# Nanobody mutations against a DUF5615 domain-containing protein

The target was a DUF5615 domain-containing protein from a Chloroflexota bacterium.

Target sequence: MRFVLDESADARLLPHLNALGHDVTRLGTDYPLGLPDHRVLAVAHEEYRILITNDTDFGELVFHHRQPHSGVILFRLGSYVPLPIRIARLDDVLHRYSDHLEEFLVVTLQRIRVRGAPLR

Starting nanobody, numbered sequentially: QVQLVESGGGLVQAGGSLRLSCAASGRTFSLGVMGWFRQAPGKEREIVGAIGLASERTYYADSVRGRVTISRDYAQNTVYLQMNSLKPEDTAVYYCAARRPSPRTAGNFVADYDYWGQGTQVTVSS

Here is the predicted structure of the unmutated complex.
Amino acid sequence: MRFVLDESADARLLPHLNALGHDVTRLGTDYPLGLPDHRVLAVAHEEYRILITNDTDFGELVFHHRQPHSGVILFRLGSYVPLPIRIARLDDVLHRYSDHLEEFLVVTLQRIRVRGAPLR
Amino acid sequence: QVQLVESGGGLVQAGGSLRLSCAASGRTFSLGVMGWFRQAPGKEREIVGAIGLASERTYYADSVRGRVTISRDYAQNTVYLQMNSLKPEDTAVYYCAARRPSPRTAGNFVADYDYWGQGTQVTVSS
């Protein structure tokens, strides 16, 4: 699969995803510096990459402004969560939500939620 | 609809430089990638390179790597092909092309592109 990490995401997730055989890029290294959030989301969609981010502002772009995307994984884990737990939550998303990776996923310590899906 | 118009072609001596321009107009907001292709007489049309319109990331064919640069002017909806160290084998009609993002291809083939310009002739004399 193809991913892009924005500047807010834990950059240490990149070598983990590469070790699993995924194609991963990162804002701040692979693209022009200082892109506004709407261009970050456009970059992700242009290259058919799932955006990994901690920045809640992408919710407004997707749901209020209806900007196209190829998937968003929004991590809401907190500032002090150690890397092995972040990796475990990412792996849980990729394993359990493989059919939802083109949607907007919100990941906490307790659950993974598909945002904008019908209630069930 | 998208319309693409190339300019900047012409005759240049070997070792020289030339800059091609491609202006895009119409419903350009849906485009993801713009590319340059070329076709020499009796040959198939081939990619020269491409640029992502949001990312500005570039791809160059091996035959031109190191000699060409693709860039864009965001304000004017224009993409450029700067060609340096030109050789007689670079003689061809150069086409600007554009496509939407696609999950199914690398985007480097003629069939991947939805919109095409009319072409501009580049002739490199020895």

All structures and binding outcomes here were computed rather than measured.

## Step 1: L53A, A54S, S102K

In the binder's CDR2, Leu53 and Ala54 made backbone hydrogen bonds to target Glu46. Ala54 also bonded to target Arg39 and rested against Ala42 and Val43, while Ser102 in CDR3 grazed target Tyr48.

These mutations were predicted to impair binding severely, leaving no reliable pose. A hydroxyl at 54 may have suited that nonpolar patch poorly. The starting design remained the baseline.

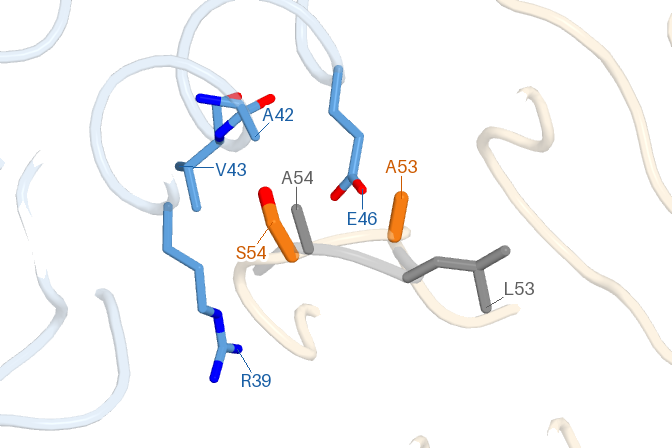
A54S and L53A near target Arg39, Ala42, Val43 and Glu46, with old side chains gray, new ones orange and target residues blue. Each close-up shows one of several predicted models, with close polar atoms joined by dashes; a bond that most other predictions lack is treated as absent in the text.

## Step 2: F29E, G52F, E56G

Binder Phe29 had no consistent target contact, Gly52 brushed target Glu46, and Glu56 formed a salt bridge with target Arg39.

Under these mutations, predicted affinity fell sharply, and no convincing complex emerged. Glycine could not supply the salt bridge, and a ring at 52 may have crowded CDR2.

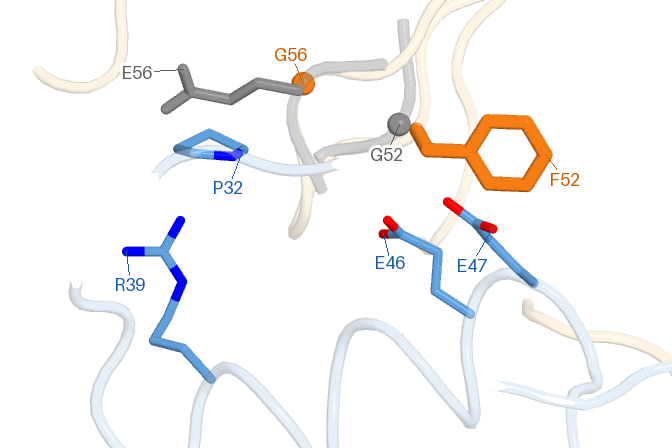
G52F and E56G with target Pro32, Arg39, Glu46 and Glu47.

## Step 3: G32R, S55K, R57K

Binder Gly32 lay at the edge of target Glu46. Ser55 hydrogen-bonded to target Glu46 and Glu47 and contacted Tyr31 and Val43. Arg57 met target Tyr31 and Glu47 through packing, a hydrogen bond and a salt bridge, despite the like charge of nearby Arg49.

There was reason to expect much weaker binding, with no dependable pose. Positive charge might suit the target's glutamates, but long side chains probably fitted badly at 32 and 55.

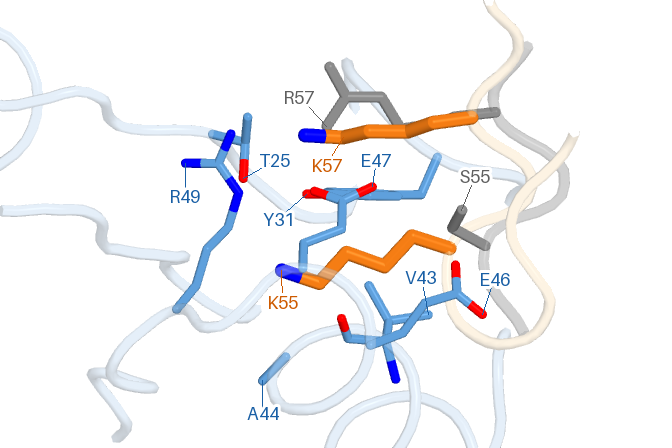
S55K and R57K with target Tyr31, Val43, Glu46, Glu47 and Arg49.

## Step 4: G52A, R57E, P101G

Besides Gly52 and Arg57, this step changed binder Pro101, which lay against target Glu46 and Tyr48.

The combination greatly impaired modelled binding, and its placement was uncertain. Glu57 would face the like charge of target Glu47, while glycine at 101 may have loosened CDR3.

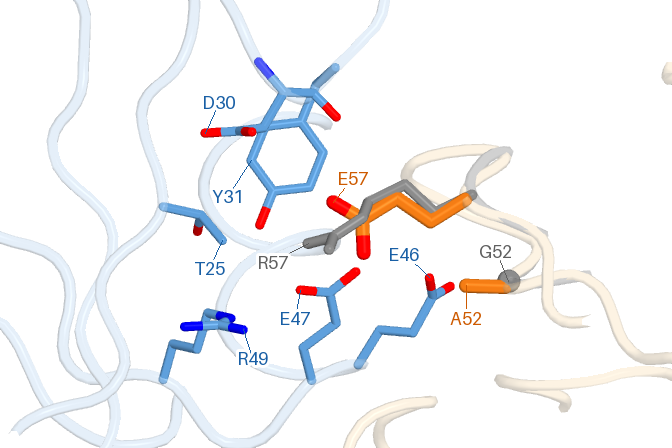
R57E and G52A with target Tyr31, Glu46, Glu47 and Arg49.

## Step 5: G32R, R57F

These mutations replaced the binder's Gly32, beside target Glu46, and Arg57, the partner of target Glu47.

Predicted affinity dropped steeply, without a trustworthy pose. Phenylalanine could conceivably pack against target Tyr31 but could not form a salt bridge. Crowding at 32 was an equally plausible cause.

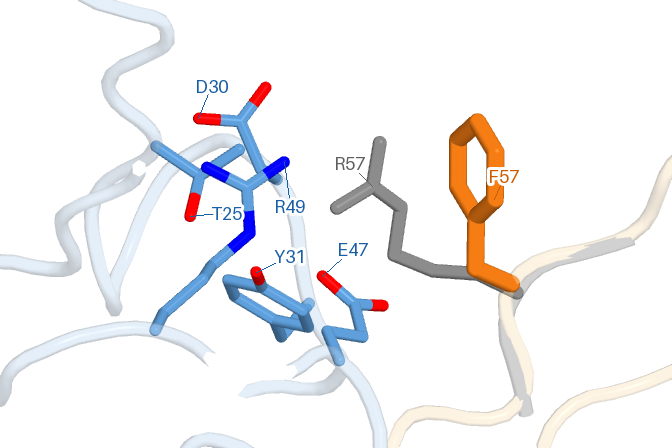
R57F with target Tyr31, Glu47 and Arg49.

## Step 6: G32Y, L53K

Binder Gly32 and Leu53 both bordered target Glu46, with Leu53 bonding through its backbone.

Binding was expected to be far weaker, and the nanobody found no clear placement. Lysine could in principle keep that backbone bond, so tyrosine's bulk or a change in CDR2 shape may have been responsible.

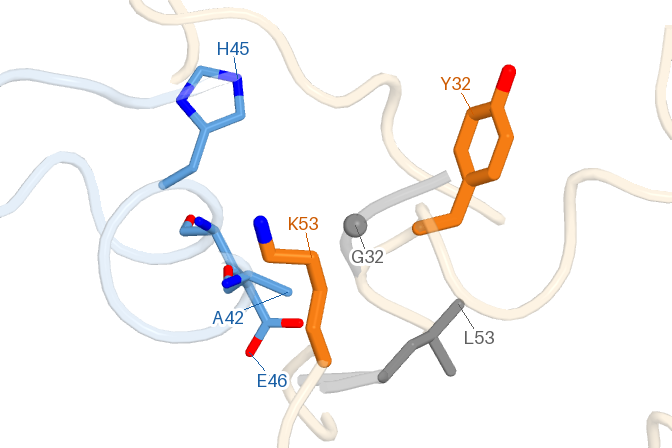
L53K and G32Y with target Ala42, His45 and Glu46.

## Step 7: L31A, N108Y

Neither Leu31 in the binder's CDR1 nor Asn108 in CDR3 had a consistent target contact.

The pair improved predicted binding and became the baseline. Ala31 settled against target Ala42 and Glu46, and binder Gly32 gained a backbone hydrogen bond to Glu46. Binder Arg57 lost its hydrogen bond to target Tyr31 and its packing against Glu47.

The smaller residue at 31 probably let CDR1 approach the target helix. Tyr108 made no lasting contact, though an indirect contribution remained possible.

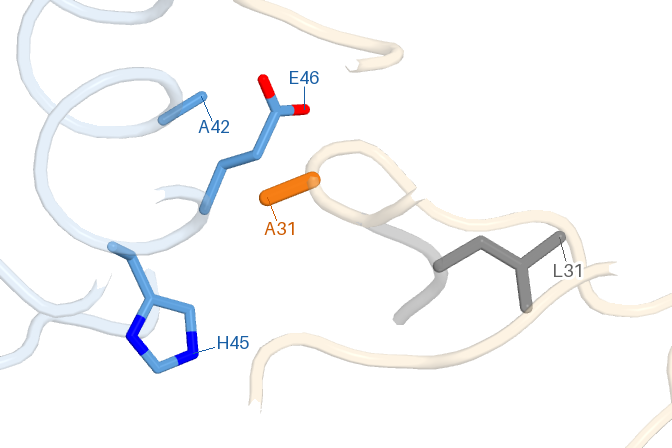
L31A with target Ala42, His45 and Glu46.

## Step 8: A31L, E56G, Y108N

Binder Ala31 touched target Ala42 and Glu46, Glu56 paired with target Arg39, and Tyr108 had no regular partner.

Under these mutations, computed affinity fell far below the baseline, with no credible pose. The two reversions made this the starting design plus E56G alone. Since the start did have a modelled interface, this suggested that Glu56 mattered, through its salt bridge or the loop's shape.

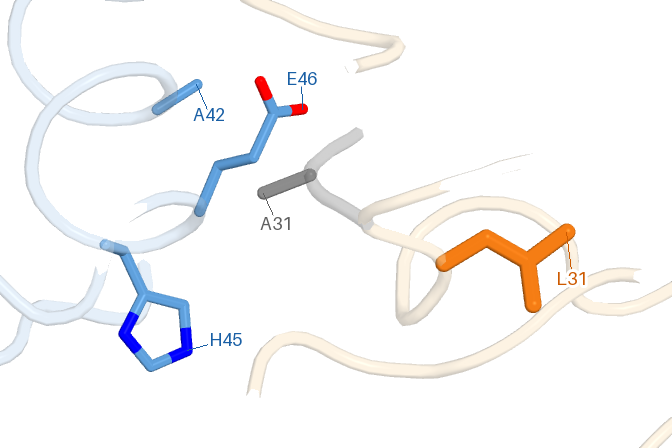
A31L with target Ala42, His45 and Glu46.

## Step 9: G32V, P103I

Binder Gly32 now hydrogen-bonded to target Glu46, and Pro103 leaned on target Tyr48.

There was reason to expect much weaker binding, and no pose was well supported. Branched valine may have obstructed the backbone bond, or losing proline may have reshaped CDR3.

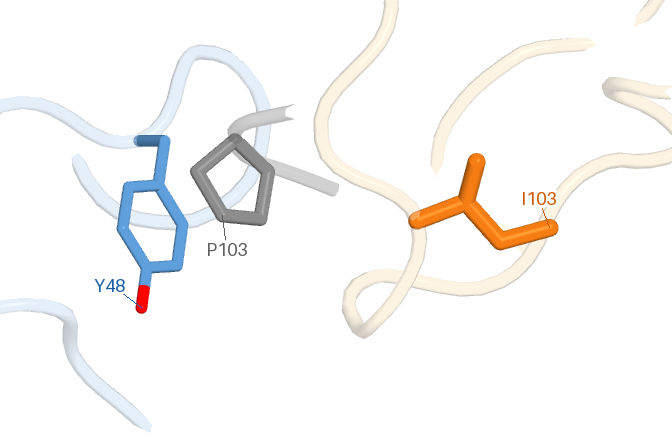
P103I with target Tyr48.

## Step 10: S30E, A106L, F109G

Binder Ser30 only skimmed target Ala42, while Ala106 and Phe109 had no persistent target contacts.

These mutations improved modelled binding, and all three entered the baseline. Glu30 hydrogen-bonded to target His38 and packed against Ala42, apparently reaching farther along the helix than serine could. Leu106 and Gly109 still lacked steady contacts, making Glu30 the likeliest contributor, although it was never tested alone.

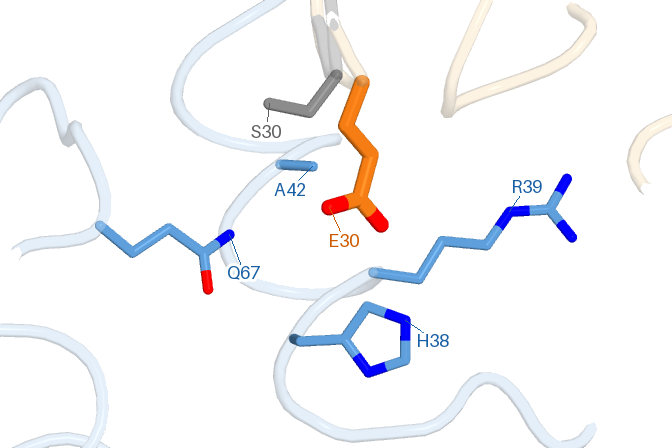
S30E with target His38, Arg39, Ala42 and Gln67.

## Step 11: E30I, G52S, T105M

Binder Glu30 engaged target His38 and Ala42, Gly52 brushed target Glu46, and Thr105 lightly touched target Arg2, Glu47 and Tyr48.

Predicted affinity moved far downward, leaving the pose unresolved. Isoleucine's side chain could not hydrogen-bond to His38, and even serine may have been too large at 52.

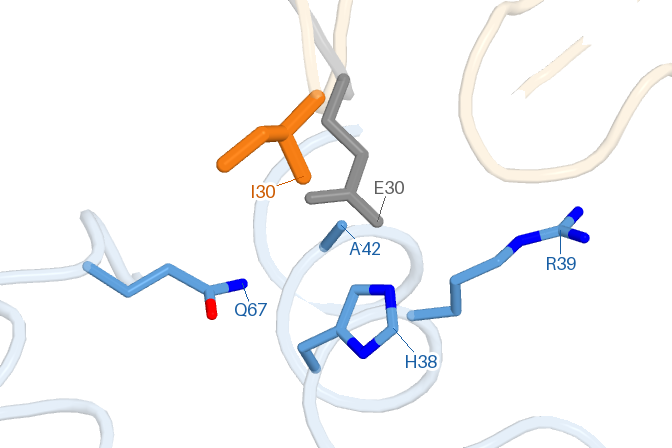
E30I with target His38, Arg39, Ala42 and Gln67.

## Step 12: G32N, L53N, A54N

All three original binder residues made backbone hydrogen bonds to target Glu46, with Ala54 also fitting against Ala42 and Val43.

Binding was expected to be much weaker, and no reliable complex formed. The added amides may have disturbed the close backbone approach to Glu46.

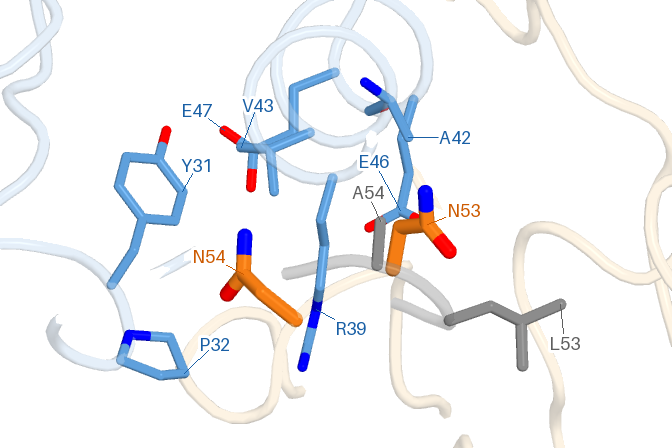
A54N and L53N with target Arg39, Ala42, Val43 and Glu46.

## Step 13: A31E, S55T

Binder Ala31 rested on target Ala42 and Glu46. Ser55 contacted target Tyr31 and Val43 and hydrogen-bonded to Glu46.

The pair strongly impaired predicted binding, although a pose persisted. Both positions kept their contacts, with Glu31 adding target His45 and Thr55 adding Glu47. Binder Ala54 also gained packing against target Glu46, but Glu30 lost both His38 and Ala42.

A larger, negative residue beside target Glu46 may have displaced CDR1, though threonine's share was unknown. The extra packing evidently did not compensate.

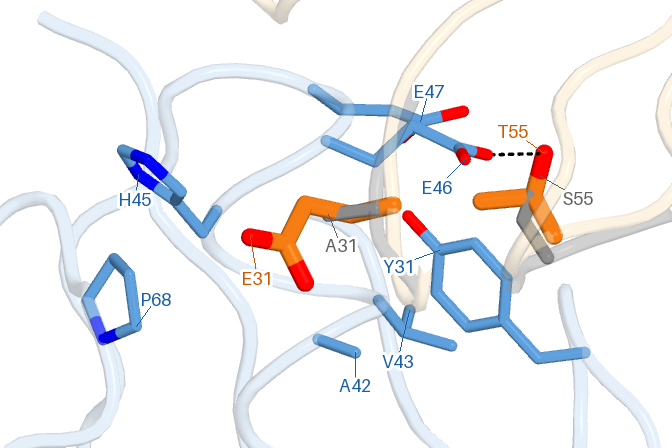
S55T and A31E with target Tyr31, Ala42, Val43, His45, Glu46 and Glu47.

## Step 14: A54D, T105E

Binder Ala54 sat against target Ala42 and Val43, bonding to Arg39 and Glu46. Thr105 lay just within reach of target Arg2, Glu47 and Tyr48.

Computed affinity dropped heavily, with no convincing pose. Both mutations put negative charge near target glutamates, and aspartate probably also suited the nonpolar patch poorly.

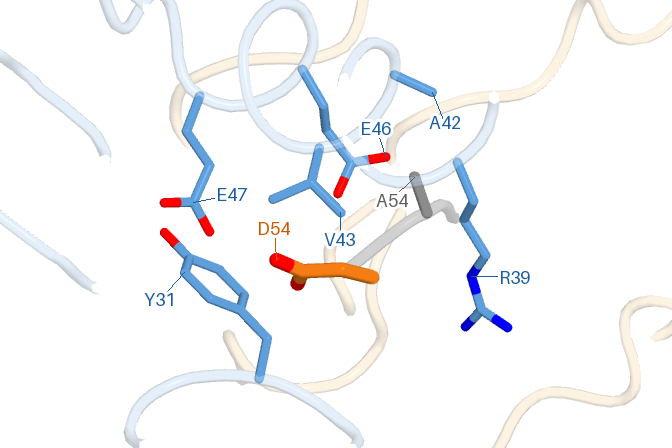
A54D with target Arg39, Ala42, Val43, Glu46 and Glu47.

## Step 15: L53N, P101Y

Binder Leu53 bonded to target Glu46 through its backbone, and Pro101 nestled against target His45, Glu46 and Tyr48.

There was reason to expect far weaker binding, and placement was again uncertain. Tyrosine may have overfilled proline's space, though L53N could also have contributed.

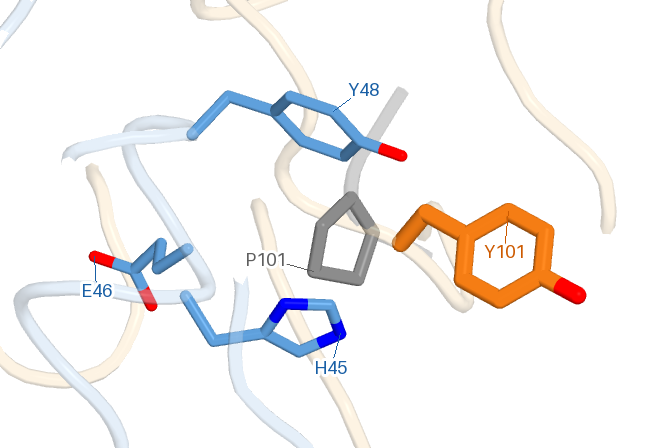
P101Y with target His45, Glu46 and Tyr48.

## The best design

The best design came from step 10 and carried S30E, L31A, A106L, N108Y and F109G. Its interface was confidently modelled, and its predicted binding was far better than the start's.

Final sequence: QVQLVESGGGLVQAGGSLRLSCAASGRTFEAGVMGWFRQAPGKEREIVGAIGLASERTYYADSVRGRVTISRDYAQNTVYLQMNSLKPEDTAVYYCAARRPSPRTLGYGVADYDYWGQGTQVTVSS

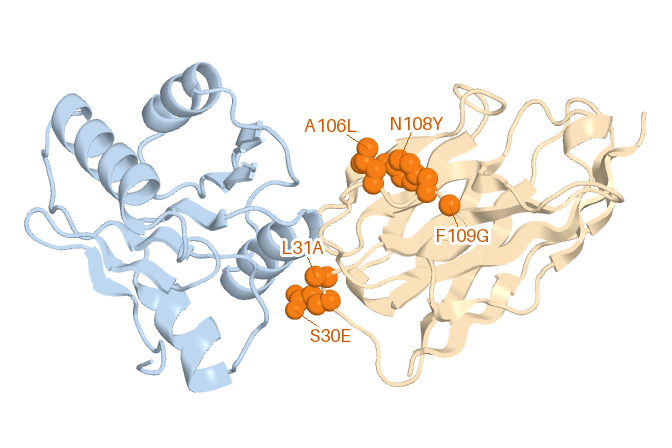
The final complex, with the target pale blue, the binder pale orange and side chains that differ from the start as orange spheres.

## What this target wants from a binder

The predictions favored close backbone contact with the target helix from His38 to Glu47. Target Glu46 was central, hydrogen-bonding to the backbones of binder Gly32, Leu53, Ala54 and Ser55, and to Ser55's hydroxyl. Small residues suited this area: alanine at binder positions 31 and 54, glycine at 32 and 52, and serine at 55.

Around that center, the favored design used longer, charged side chains, pairing binder Glu30 with target His38, Glu56 with Arg39, and Arg57 with Glu47. Binder Pro101 and Pro103 supplied compact packing against target Tyr48, and framework Tyr74 lay against target Arg39.

The predictions argued against bulk at the small positions, added negative charge near target Glu46 and Glu47, and replacing Leu53, the charged partners or the prolines. Because every step combined mutations, these preferences remained inferences at individual positions.